Designing a minibinder against a Streptomyces acyl-CoA thioesterase

This site on a Streptomyces acyl-CoA thioesterase combines an accessible beta strand with a neighboring helix and several loops. The chemical problem is that backbone polar groups, hydrophobic side chains and charges lie close together, so a binder has to cover the greasy parts while compensating the polar groups for the water it displaces.

Target sequence: MTARGGPLGRGGDTGAATDSGATGLPGSFRTTTEVAWDELDALGVLHHARFSVHAERAFSRLLDTLGYPYDPDPAVRPERHHVVARLALTFTGPVDRPGTLHIEQRVTALGRTSLTTGFTVRAAGGGSVVAEGVRTAVHIDRATRRPRPWSEEFRARLRAALAGPPAAGDGETKETAPWT

Starting binder: MDEVEEALEFALDIASRAVERLGLDRYTIEEEFSFGDDDGSLDAISVRAKVGDKTLLGFRYFFGDDDPSFDFDFS

Predicted complex (target, then binder):
Amino acid sequence: MTARGGPLGRGGDTGAATDSGATGLPGSFRTTTEVAWDELDALGVLHHARFSVHAERAFSRLLDTLGYPYDPDPAVRPERHHVVARLALTFTGPVDRPGTLHIEQRVTALGRTSLTTGFTVRAAGGGSVVAEGVRTAVHIDRATRRPRPWSEEFRARLRAALAGPPAAGDGETKETAPWT
Amino acid sequence: MDEVEEALEFALDIASRAVERLGLDRYTIEEEFSFGDDDGSLDAISVRAKVGDKTLLGFRYFFGDDDPSFDFDFS
Repeated sequence: MTARGGPLGRGGDTGAATDSGATGLPGSFRTTTEVAWDELDALGVLHHARFSVHAERAFSRLLDTLGYPYDPDPAVRPERHHVVARLALTFTGPVDRPGTLHIEQRVTALGRTSLTTGFTVRAAGGGSVVAEGVRTAVHIDRATRRPRPWSEEFRARLRAALAGPPAAGDGETKETAPWT
Repeated sequence: MDEVEEALEFALDIASRAVERLGLDRYTIEEEFSFGDDDGSLDAISVRAKVGDKTLLGFRYFFGDDDPSFDFDFS
């Protein structure tokens, strides 16, 4: 088993994180993803393996909103280079038609090299929750593939975005990361 | 990344079909990625289908030069 606790930094230094006092990070980030007809299985429901793709797309939109859109030159946006260390999705209802998924993400931890988000998926605006999840991304150096600290600029942008109202990405997604 | 994407989709398809066969209303799919300490390469992926804290089906897919391999886990 890899030494996930060592260089990945999940128990990393909290001194550079947001100053939230007794509460977690404020705010949430909302976005949408689209379920296509051909993602429904023979029983007419979204195959639950497809939810992980939608979670990845939602995280990609969070990075877009922070000012880190994808670029085909891998040197341009080092912050886009991350691996998923863990994804846990709890499913509580079916998605049984094509259409919009509404995904609300909250940052629950920002470590030295990691970023953990909790998220909630609803199939219709204001509808019941169909899935909840936790996702941990680890920033990596593309060349060495070793964990790499998030830059101070990244931390500052994330902190500023979470201190204000929830991001109003409602209804519109302009781009997904091509390698997700 | 083609091999990684294919392995992950394969693992998720197996876990998904097990859940569908059992007709579960509430369940968790957990994905975990294991990386080598010295070069950061992806060594393995794990996928678990769980109800509460119990693992119904888990397996781990190891990447290798010759043959990928599987390990199954039941709790």

All structures and binding changes here come from computational prediction, not from experiments. In the starting model, the binder's first strand pairs with the target strand from A85 to F91, while its first helix rests against target H48 and A49. Each candidate is made from the running best and compared with it.

The first candidate is I29Q, and predicted binding is reduced. Binder I29, in the first strand, makes a backbone hydrogen bond with target L89 and lies against target F91. With glutamine, the binder cannot be placed reliably. Glutamine has the same backbone groups, so the likely trouble is a polar amide where a hydrophobic side chain fits.

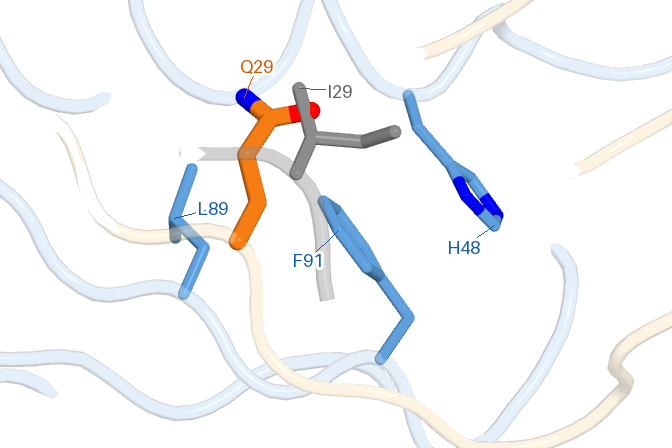
Binder I29Q, with the old side chain in gray, the new one in orange, and target H48, L89 and F91 in blue. Each close-up shows one of several predicted models, with close polar atoms joined by dashes; the discussion ignores those that don't recur across predictions.

S16T+Y27W+E31W+G40D ranks lower than the start. Binder S16 and Y27 both hydrogen bond to target H48, binder E31 pairs with target L87, and the binder loop's G40 grazes target R145. No dependable complex emerges afterward. The tryptophans may crowd the interface, and Y27W removes a hydroxyl, but no single replacement can be blamed.

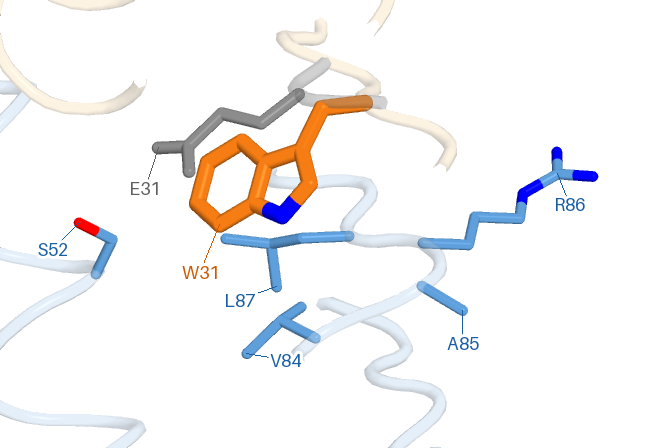
Binder E31W beside target S52 and V84 through L87.

With E20R, in the first helix, predicted binding is improved. Binder E20 holds its negative charge close to target D41, whereas arginine forms a salt bridge with that aspartate and leans on target L43. Turning repulsion into attraction is the probable explanation. E20R is carried forward.

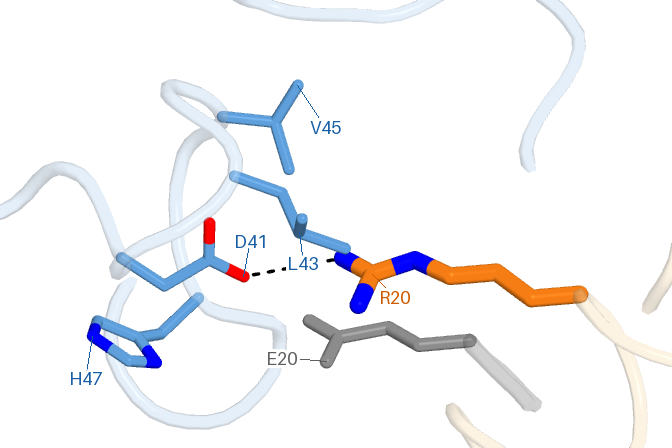
Binder E20R with target D41, L43, V45 and H47.

Next is D25P+E31Q+F35Y+D39T, which ranks higher. In the first strand, binder Y35 keeps phenylalanine's contact with target V83 and adds a hydrogen bond to the backbone of target V84. Binder Q31 keeps the backbone pairing with target L87 and also nestles against that residue. The loop residues P25 and T39 remain at the fringe of the interface.

The binder shifts, and its D38 loses a backbone hydrogen bond to target R146. The tyrosine hydroxyl is an appealing explanation for the gain, although it is not tested alone. All four replacements join the running best.

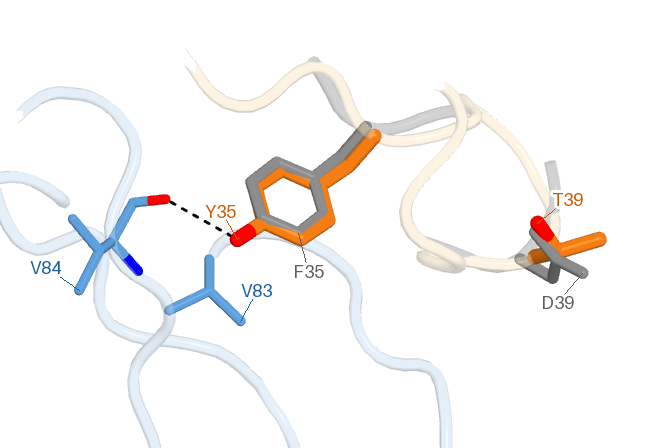
Binder F35Y and D39T with target V83 and V84, the old binder overlaid on the new pose.

Y27L is predicted to destabilize the complex. Binder Y27 hydrogen bonds to target H48 and contacts both that histidine and target F91. Leucine retains only the backbone bond to F91, and the binder moves. Hydrophobicity alone seems insufficient here, since leucine offers neither a broad ring nor a polar tip.

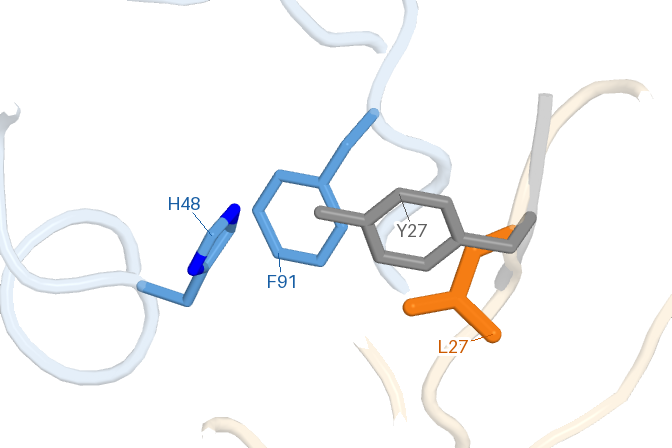
Binder Y27L with target H48 and F91.

For R20Y+E30A+Q31N+F62L, predicted binding is weaker. Binder Y20 touches target L43 but gives up the salt bridge to target D41. Binder A30 loses glutamate's salt bridge to target R86 and most of its contact with target A88. Binder N31 stays paired with target L87, trading side-chain packing for a hydrogen bond to its backbone, while position 62 stays off the interface.

The pose changes, bringing binder L8 against target S52 and binder D13 against target H47. The lost charge pairs plausibly outweigh these gains.

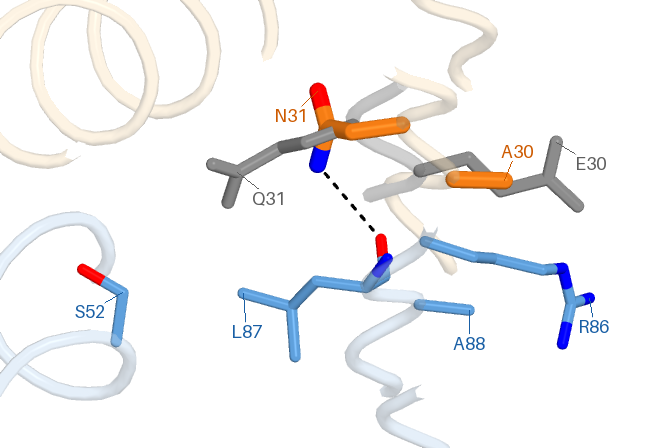
Binder Q31N and E30A with target S52, R86, L87 and A88.

P25D+Y35F+G40N+F62Y makes the modelled interface deteriorate sharply. Binder position 35 loses its hold on target V83 and V84, and position 40 loses a backbone hydrogen bond to target R145. In the shifted complex, both meet target P147 instead. Binder D25 remains peripheral, and Y62 has no lasting target contact. Two replacements merely restore starting residues, so losing the flexible loop glycine may contribute, but the effects cannot be separated.

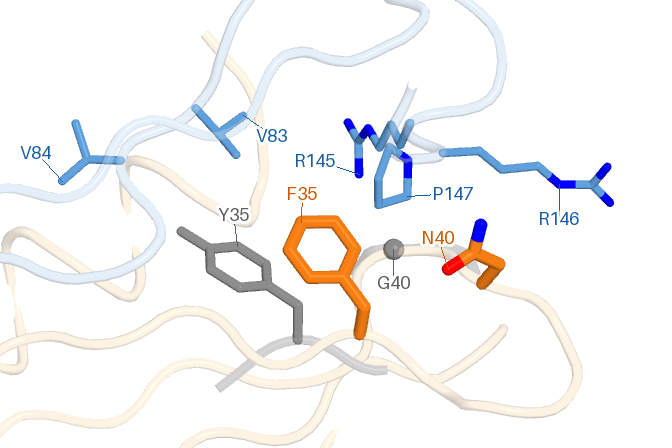
Binder Y35F and G40N with target V83, V84 and R145 through P147.

D71W, in the fourth strand, leaves predicted binding essentially unchanged. The aspartate has no consistent partner on the target, while tryptophan reaches target A3 in an altered pose. Contact so near a chain end may be worth little, and the replacement is not kept.

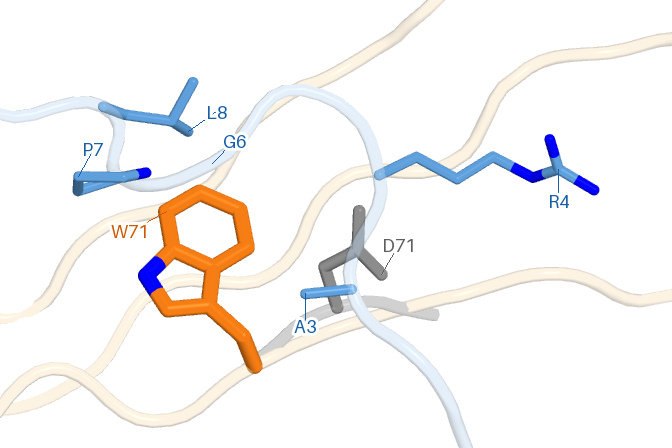
Binder D71W with target A3, R4, G6, P7 and L8.

E32S ranks about level with the running best and is also left behind. Both side chains only brush target A85 and R86. Side chains alternate faces along a strand, so a residue can lie within the paired segment and still do little at the interface.

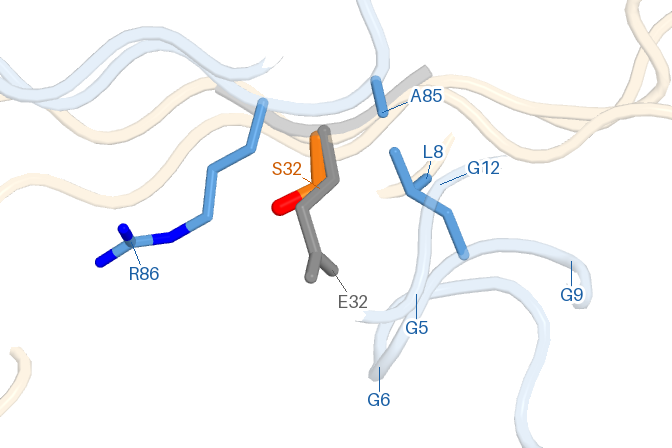
Binder E32S with nearby target residues, including G5, G6, A85 and R86.

With I29P+E30K+F62M+F63W, predicted binding is greatly reduced, and no reliable arrangement is found. Proline lacks the amide hydrogen used in strand pairing, which could disrupt binder position 29's bond with target L89. E30K puts a positive charge where glutamate pairs with target R86. Binder F62 and F63, in the third strand, have no regular target contacts, though replacing them might disturb the fold. Any of these could contribute.

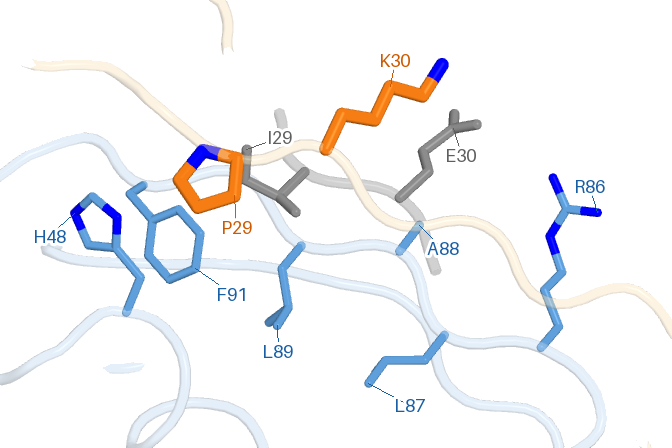
Binder I29P and E30K with target H48, R86 through L89, and F91.

R20M+R26E+R60F+D71F ranks far lower. In the running best, binder R20 pairs with target D41 and binder R26 lies across target T90 and T92. Binder R60 only skims target P7, and D71 is outside the interface. The candidate gives no trustworthy pose to inspect. Removing three arginines makes the binder more negative overall, which may compound the loss of their contacts.

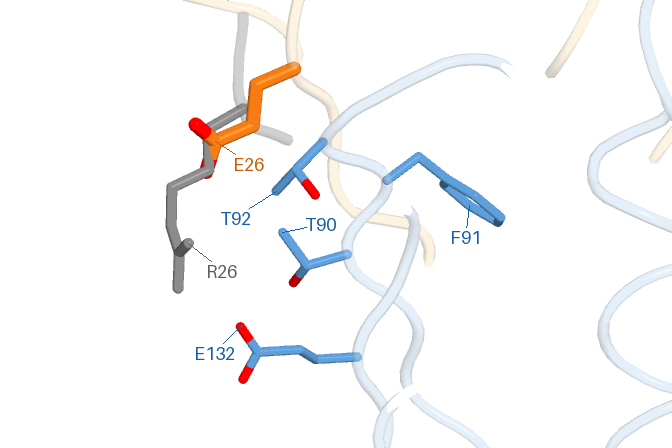
Binder R26E with target T90, F91, T92 and E132.

The single replacement F33L weakens predicted binding. Binder F33 covers target V84 and A85, whereas leucine keeps just the backbone bond to A85. As the pose adjusts, binder Y35 loses its hydrogen bond to target V84, although binder D38 regains its bond to target R146. The ring probably helps seat this end of the strand.

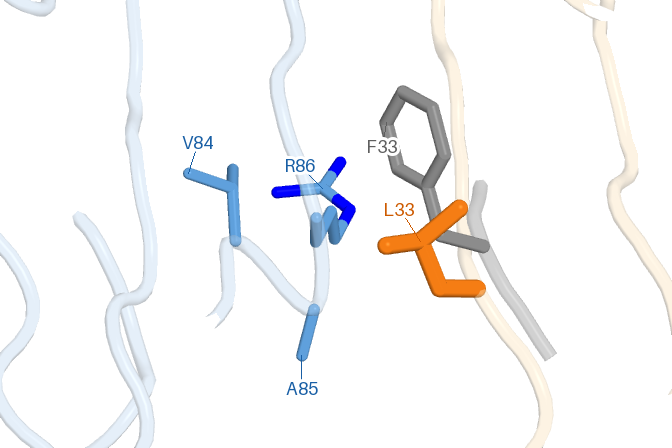
Binder F33L with target V84, A85 and R86.

A49L, in the binder's second strand, is predicted to stabilize the complex. Neither alanine nor leucine makes persistent contact with the target, so direct contacts do not explain the result. Binder I29 does gain a contact with target H48, suggesting that leucine may fill out the binder's core and adjust the pairing strand. A49L enters the running best.

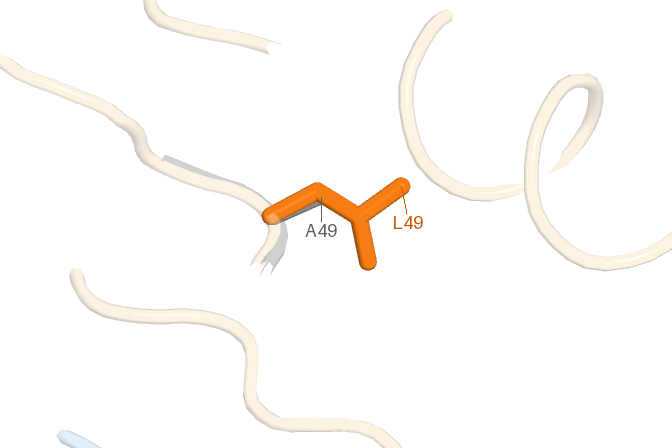
Binder A49L, with no target residue close enough to be drawn.

E32R makes no appreciable difference to predicted binding. Where glutamate hardly engages the target, arginine settles against target R86 in a shifted pose, bringing two positive charges together. Added contact and repulsion may cancel, and E32 stays.

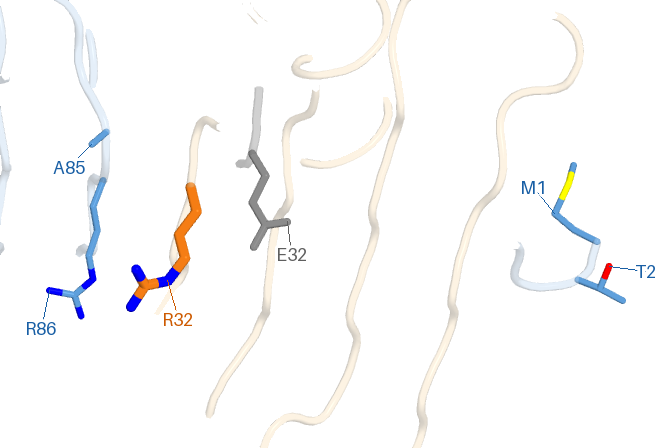
Binder E32R with target M1, T2, A85 and R86.

With E9M, in the first helix, predicted binding is about the same. Glutamate makes glancing contact with target H47 and A49, while methionine rests on that alanine. Such a small hydrophobic patch presumably offers little, and the replacement is not adopted.

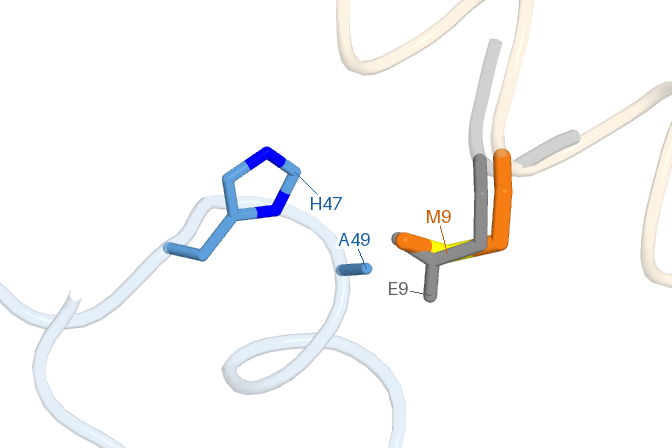
Binder E9M with target H47 and A49.

E32Y+F33W+Y35V+D37R ranks lower. Binder Y32 contacts and hydrogen bonds to target R86, and binder W33 spreads across target V84 through L87. However, binder V35 loses tyrosine's contacts with target V83 and V84, binder R37 finds no steady partner, and binder G40 loses its bond to target R145. Extra contact in mid-strand apparently fails to offset the losses at its end.

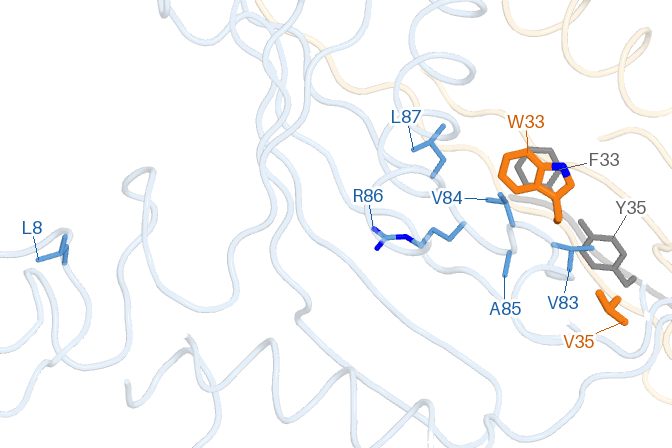
Binder F33W and Y35V with target L8 and V83 through L87.

The best design overall is E20R+D25P+E31Q+F35Y+D39T+A49L, which ranks far higher than the start and has a confidently predicted interface.

Final binder: MDEVEEALEFALDIASRAVRRLGLPRYTIEQEFSYGDDTGSLDAISVRLKVGDKTLLGFRYFFGDDDPSFDFDFS

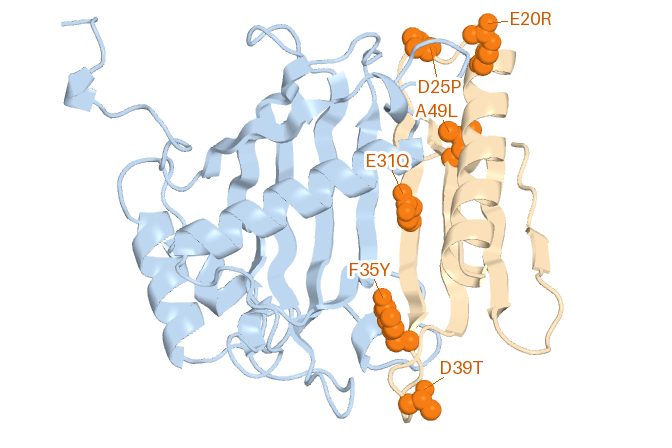
The whole final complex, with the target in pale blue, the binder in pale orange, and side chains that differ from the start as orange spheres.

For this target, the predictions favor a binder strand whose positions 27, 29, 31 and 33 pair with the backbone of target F91, L89, L87 and A85. Along it, they favor tyrosine at 27 for target H48 and F91, hydrophobic isoleucine at 29, and an aromatic ring at 33. Combined replacements give less direct support for tyrosine at 35, an acid at 30 facing target R86, and glycine at 40.

On the binder helix, S16 supplies a hydrogen bond to target H48, and arginine is preferred at 20, near target D41 and L43, although only its L43 contact persists in the final model. Leucine at binder 49 appears to help indirectly, while new contacts from binder 9, 32 and 71 bring no clear predicted gain alone. The predictions argue against an acid beside target D41, leucine in place of the rings at binder 27 or 33, and a polar residue, or probably proline, at binder 29.